Q: The starting design is a nanobody against the bacterial UPF0235 protein Thena_0803.

Target sequence: MDYKIELKVTPNAKKESIEIKDGKIYCKVSAPPEDGKANRRVIELISEFFDCKRKDVEIFSGEKSKNKILLIKSENIFKKIKGWEQ

Starting nanobody: QVQLVESGGGSVQAGGSLRLSCAASGSIDSKFFMAWFRQAPGKGREGVAVILDRGLYADAVKGRFTISQDNAKNTLYLQMNSLKPEDTAMYYCAALRFSLDVGGGSKFHSEAYWGQGTQVTVSS

Predicted starting complex, target first:
């Protein structure tokens, strides 16, 4: 299963988080944007957020942009949302 | 607090269409997102669709169902086309909050408000 998920990335954040606001996913990472550092940390946090493997998360578009589309290969990316398939 | 009221359910023959509505009232802030769930007789509740930027769907309904939202009226919709008998279920609207905070120890936050449901019955 391939899910395309749009998100907004804030690099160099003092605190790391993922939250949803106005139907859009916001990801704050402490890593700087250079040399793919922020991108790698985004993949780590997103894989934790959706409870999937890091190898199953990749940047589909926006590698050098704060506005990214991720491709997530998972059977159910919302399994941690209460009531989704619990 | 938050109240969700579904409508638009009913009986229809296989291949037919229905449009469900969910009116939201109360204190829903922008950190909540809306979704449709369903529960068939003798089964657990399952996710159908969530309204995020592109709409995310369960595999069983992809290409047949469309989730949408009218922000001005706080109303969530589910357009259900090409209905099958296996779509027979009580359909629930939900308002969900889901986040991850990493500082000071990783914590997932999940919160849900549920409607009372609207019945959809699809006969062959």
């Amino acid at each position: 299963m391939d899910y395309k998920i749009e998100l907004k990335v804030t690099p160099n954040a003092k605190k790391e988080s993922i939250e949803i606001k106005d139907g859009k996913i916001y990801c704050k990472v402490s890593a700087p944007p250079e040399d793919g550092k922020a991108n790698r940390r985004v993949i780590e946090l997103i894989s934790e957020f959706f409870d999937c493997k890091r190898k199953d998360v990749e940047i589909f578009s926006g590698e050098k942009s704060k506005n990214k589309i991720l491709l997530i290969k998972s059977e159910n990316i919302f399994k941690k949302i209460k009531g989704w398939e619990q | 607090q938050v109240q969700l009221v579904e409508s638009g359910g009913g009986s229809v023959q296989a291949g037919g269409s229905l449009r469900l509505s969910c009116a939201a009232s109360g204190s829903i802030d922008s950190k909540f997102f809306m979704a449709w769930f369903r529960q068939a007789p003798g089964k657990g509740r399952e996710g159908v669709a969530v309204i995020l930027d592109r709409g995310l769907y369960a595999d069983a309904v992809k290409g047949r169902f469309t989730i949408s939202q009218d922000n001005a009226k706080n109303t969530l919709y589910l357009q259900m086309n090409s209905l099958k008998p296996e779509d027979t279920a009580m359909y629930y609207c939900a308002a969900l909050r889901f986040s991850l905070d990493v500082g000071g120890g990783s914590k997932f936050h999940s919160e849900a408000y549920w409607g009372q449901g609207t019945q959809v019955t699809v006969s062959s």

How does it sit on the target?

A: Its CDR3 loop runs alongside a target strand, with Leu100 and Val102 making backbone hydrogen bonds to target Ile18 and Glu16. Binder Phe98 and Phe108 lean on the target's helices around Phe49. In CDR2, Val50 and Leu56 meet target Phe78, and Arg54 forms a salt bridge with target Glu6. Numbering is sequential along each chain, not by an antibody scheme. Every structure and outcome here is computed, and none is measured.

Q: What is the expected effect of F32S on binding?

A: Essentially none is expected, so the starting design remains the parent sequence, the best so far and the basis for each new mutant. Phe32 in CDR1 has no stable target contact, and serine only grazes target Ile20. The pose shifts, with binder Ser30 moving its backbone hydrogen bond from target Asp22 to Ile20, apparently an even trade.

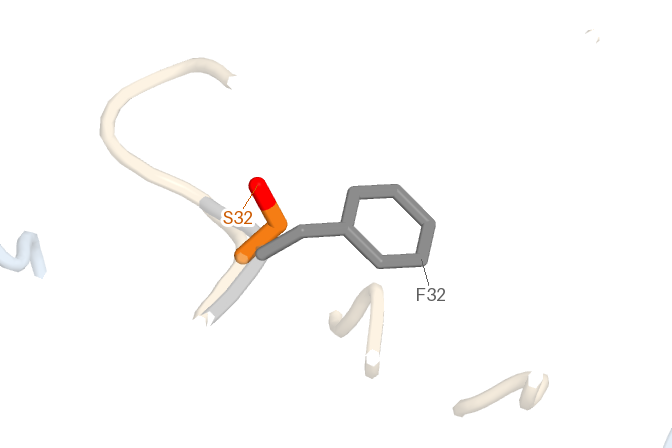
F32S is shown with the old binder laid onto the new pose, the old side chain gray and the new one orange; target residues, blue in close-ups, are too distant to appear. These views use one predicted model apiece and draw its polar contacts as dashes; only those that persist from model to model count as bonds in the text.

Q: How does L100I fare against the parent sequence?

A: It fares far worse in the predictions. Leu100 lies against target Ile18, Glu48 and Phe49, while isoleucine keeps only the packing with Ile18. The backbone bonds to target Ile18 and Glu16 both disappear. Branching next to the backbone may keep this stretch of CDR3 from lining up with the strand.

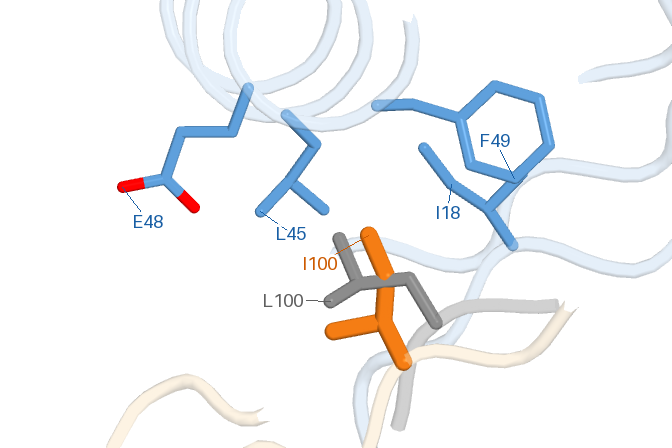
L100I is shown with target Ile18, Leu45, Glu48 and Phe49.

Q: Is the V50I/F98A mutant a better binder than the parent sequence?

A: Yes, it is predicted to be the better binder, and it becomes the parent sequence. Ile50 in CDR2 meets target Phe78 as valine does, with a little more hydrophobic bulk. In CDR3, Ala98 retains phenylalanine's contacts with target Phe49 and Ile81 but gives up Lys80. A small side chain may fit more easily against these helices, though this mutant cannot separate the two mutations.

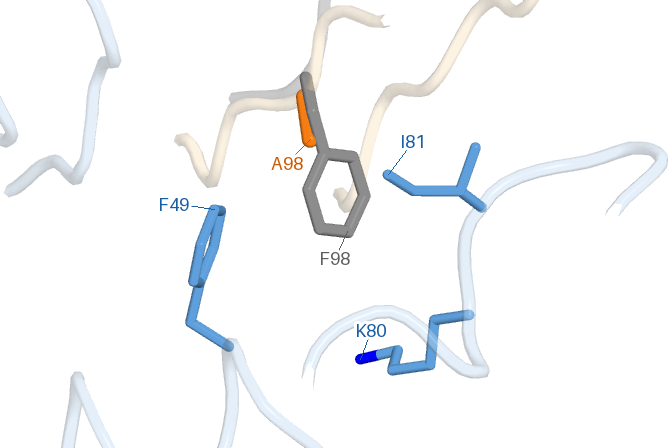
F98A is shown with target Phe49, Lys80 and Ile81.

Q: What should F33P/S99E do to binding?

A: It is expected to diminish binding greatly. In the parent sequence, Phe33 of CDR1 rests on target Ile20 and Phe78, and Ser99 of CDR3 on target Glu19. The mutant cannot be placed reliably, so its contacts are unknown. Proline removes an aromatic ring and constrains the backbone, while glutamate could repel target Glu19; either might be responsible.

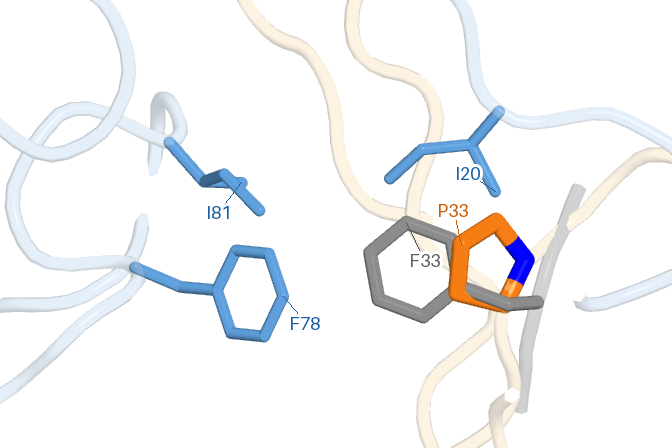
F33P is shown with target Ile20, Phe78 and Ile81, the mutant laid onto the earlier design's pose.

Q: How does S99Q compare with the parent sequence?

A: It is predicted to fare about equally and is not kept. Glutamine touches target Glu19 just as serine does, so the longer neutral side chain seems to fit without adding anything.

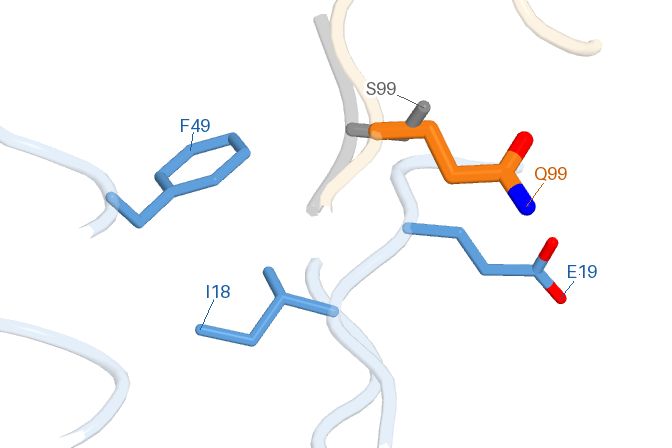
S99Q is shown with target Ile18, Glu19 and Phe49.

Q: Does S99F/V102N make a better binder?

A: No, it is predicted to be a much poorer one. Phe99 still contacts target Glu19. Asn102 keeps the backbone bond to target Glu16 but loses valine's packing there, and gains elsewhere, including binder Leu52 on target Ile20, do not compensate. The cost could come from a polar residue at 102, a bulky ring at 99, or both.

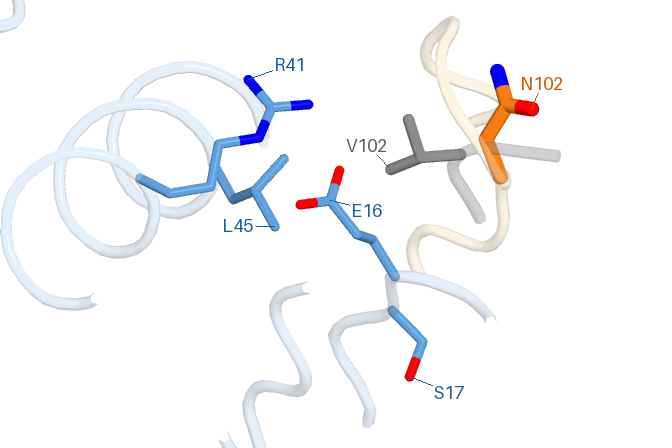
V102N is shown with target Glu16, Ser17, Arg41 and Leu45.

Q: What effect is expected from Y57R?

A: It is expected to weaken binding. Tyr57 in CDR2 only brushes target Met1, and arginine finds no lasting partner. Binder Leu100 even gains contact with target Phe49, so the contacts do not explain the decline.

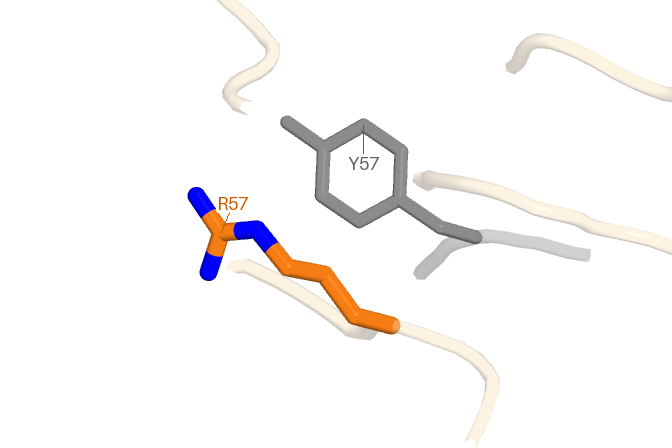
Y57R is shown with no target residue near enough to draw.

Q: How does D53E/L56D fare?

A: It fares worse in the predictions. In CDR2, Glu53 keeps aspartate's backbone bond to target Gly23 and rests on Lys24, but still holds a negative charge near target Glu6. Asp56 trades leucine's contact with target Ile5 for packing on Tyr3 and a hydrogen bond to the Lys4 backbone. Replacing a hydrophobic side chain with another acid may be costly here, though neither mutation is isolated.

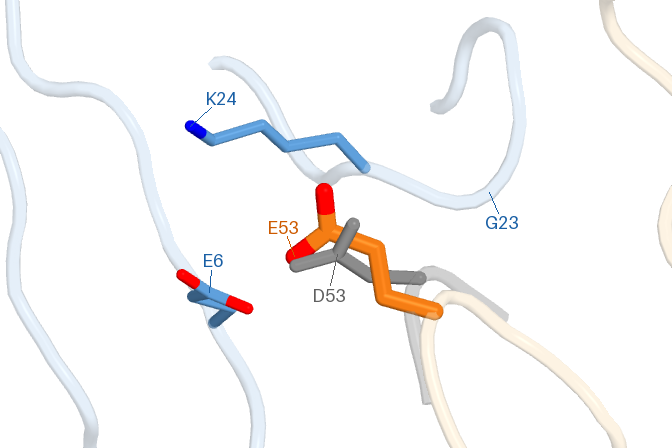
D53E is shown with target Glu6, Gly23 and Lys24.

Q: Is the F33W version a better binder than the parent sequence?

A: No, it is computed to be poorer. Tryptophan reaches the same target residues as phenylalanine, Ile20 and Phe78, so the contacts give no clear reason. The larger ring may fit less comfortably between strand and helix.

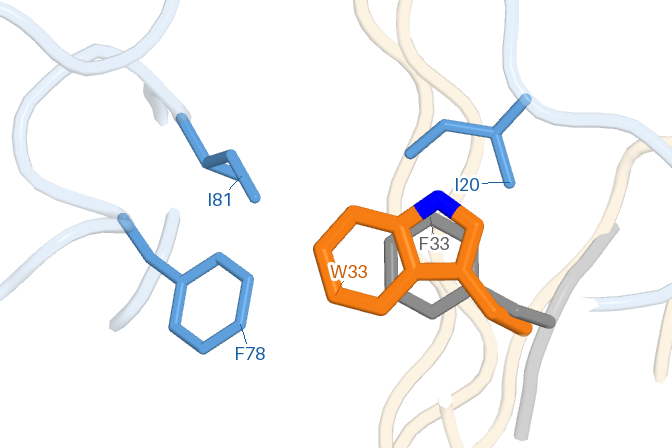
F33W is shown with target Ile20, Phe78 and Ile81.

Q: What is the expected effect of S99I/L100Q?

A: It is expected to reduce binding sharply. Ile99 stays against target Glu19. Gln100 preserves the backbone bond to target Ile18, but lies on Phe49 instead of Ile18 and Glu48. The pose shifts, and binder Ser106 loses its hydrogen bond to target Glu48. Together with L100I, this suggests that both leucine's shape and its hydrophobicity matter, although S99I may contribute.

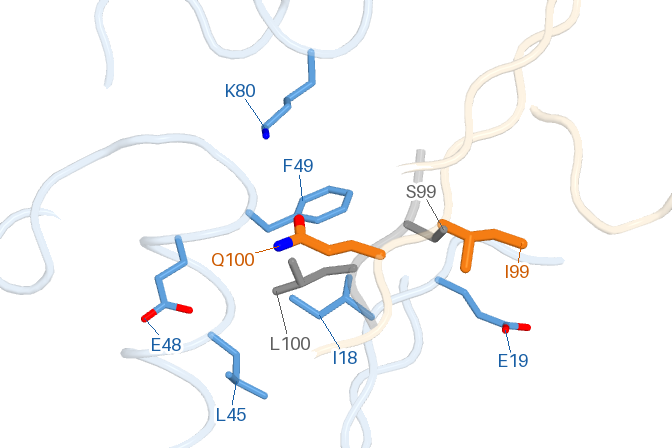
S99I/L100Q is shown with target Ile18, Glu19, Leu45, Glu48, Phe49 and Lys80.

Q: How does E111L fare against the parent sequence?

A: It is predicted to fare better and becomes the new parent sequence. Glu111 in CDR3 hardly reaches target Ile81, whereas leucine rests on the terminal Gln86. Binder Phe33 gains target Trp84, framework Phe37 moves from Trp84 to target Ile81 and Lys82, and binder Leu96 loses its packing on Ile81. Removing a charge near this partly hydrophobic helix may let it settle better against the nanobody.

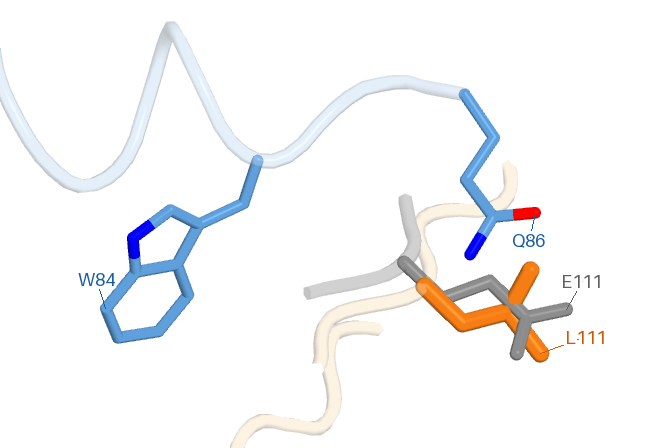
E111L is shown with target Trp84 and Gln86.

Q: Does K107R give a better binder?

A: No, the two are predicted to be on par, and Lys107 stays. This CDR3 lysine has no consistent contact, while arginine forms a salt bridge with target Glu48. It also approaches target Arg41, whose repulsion may cancel the benefit.

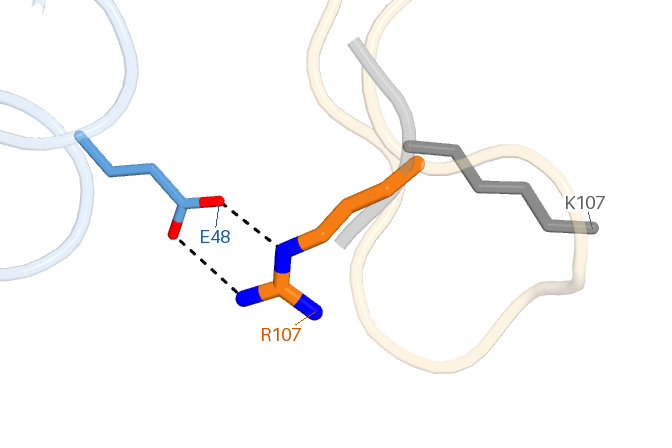
K107R is shown with target Glu48.

Q: What should D53G/L96F do to binding?

A: It is expected to enhance binding, and both mutations join the parent sequence. Gly53 keeps the backbone bond to target Gly23 and removes the negative charge beside Glu6, at the price of a salt bridge with target Lys24. In CDR3, Leu96 only skims target Ile81, while Phe96 presses against Ile81 and Lys82. Binder Leu52 also gains target Ile25. Less repulsion and fuller packing are both plausible causes, and their shares are unknown.

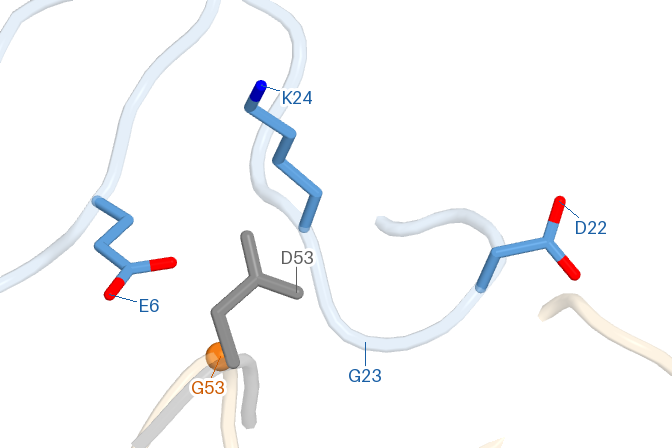
D53G is shown with target Glu6, Asp22, Gly23 and Lys24.

Q: How does R54N/S110A compare?

A: It is predicted to fare worse. Arg54 lies against target Lys4, despite their like charges, and forms the salt bridge with Glu6; asparagine scarcely reaches either. In CDR3, Ala110 still touches target Trp84 but lacks the hydroxyl that bonds serine to that residue's backbone. Binder Phe96 also loses target Lys82. Either missing polar interaction could account for the drop.

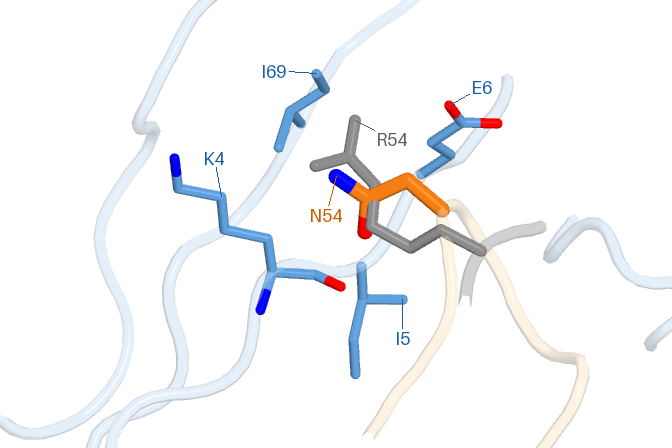
R54N is shown with target Lys4, Ile5, Glu6 and Ile69.

Q: Is the A98F mutant a better binder than the parent sequence?

A: No, it is predicted to be far poorer. Ala98 sits against target Phe49 and Trp84. The restored phenylalanine adds target Ile81, but binder Phe96 loses Lys82, so the ring may crowd its neighbors. This single mutation supports a small residue at 98, at least in the present parent sequence.

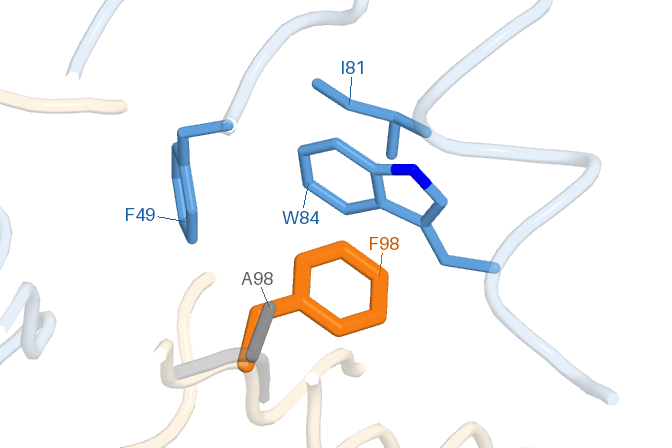
A98F is shown with target Phe49, Ile81 and Trp84.

Q: What effect is expected from D59T?

A: No real change in binding is expected, so Asp59 remains. Either side chain at this CDR2 position touches target Met1, suggesting that the charge matters little. Binder Tyr57 gains a backbone hydrogen bond to target Tyr3, and binder Lys62 reaches Met1, without evident benefit.

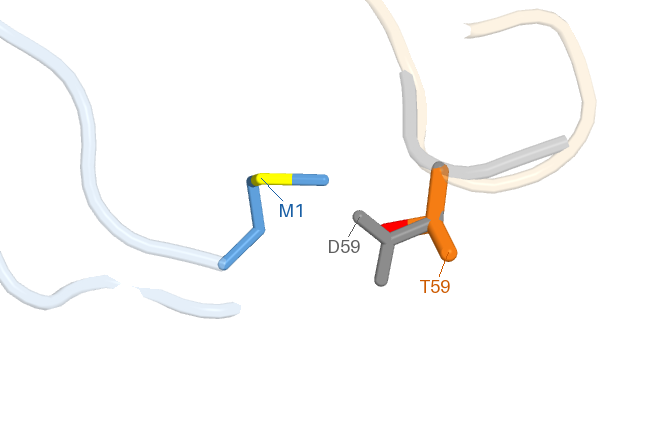
D59T is shown with target Met1.

Q: How does F108V fare?

A: It fares worse in the predictions. Valine at this CDR3 position keeps the same partners, target Phe49 and Trp84, but probably covers their aromatic rings less fully than phenylalanine does.

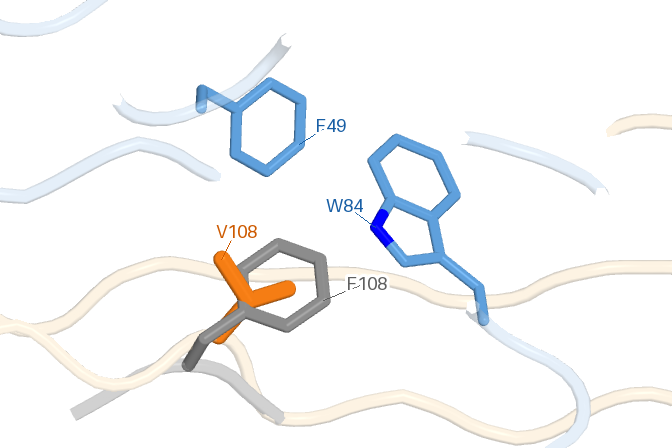
F108V is shown with target Phe49 and Trp84.

Q: Which design comes out best overall?

A: The one carrying V50I/D53G/L96F/F98A/E111L. It is predicted to bind far better than the starting design, and its interface is modelled with confidence.

Final sequence: QVQLVESGGGSVQAGGSLRLSCAASGSIDSKFFMAWFRQAPGKGREGVAIILGRGLYADAVKGRFTISQDNAKNTLYLQMNSLKPEDTAMYYCAAFRASLDVGGGSKFHSLAYWGQGTQVTVSS

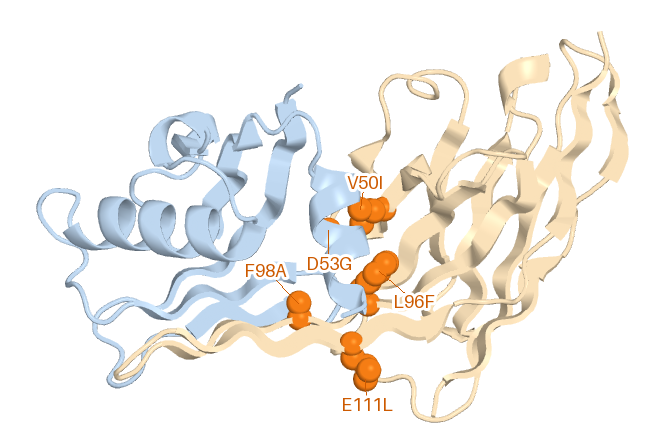
The whole final complex is shown with the target pale blue, the binder pale orange and the side chains that differ from the start as orange spheres.

Q: What does this target want from a binder?

A: The predictions favor well-fitted hydrophobic side chains over target Phe49, Phe78, Ile81 and Trp84. The binder supplies Phe33, Ile50, Phe96 and Phe108, with a small Ala98 among them. Leucine is preferred to glutamate at binder position 111, perhaps indirectly, since it has no firm contact in the final complex.

Along the target's strands and loops, they favor backbone hydrogen bonds from binder Leu100, Val102 and Gly53 to target Ile18, Glu16 and Gly23. Binder Arg54, Ser106 and Ser110 add polar links to target Glu6, Glu48 and the Trp84 backbone. The preferences at binder positions 50, 53, 54, 96, 102 and 110 rest on paired mutations and are less certain.

The predictions most clearly disfavor isoleucine in place of binder Leu100 and a bulky ring at 98, followed by tryptophan at 33, valine at 108 and arginine at 57. An added salt bridge or hydrogen bond need not improve predicted binding, so they favor matching side-chain size and shape while preserving the backbone pairing.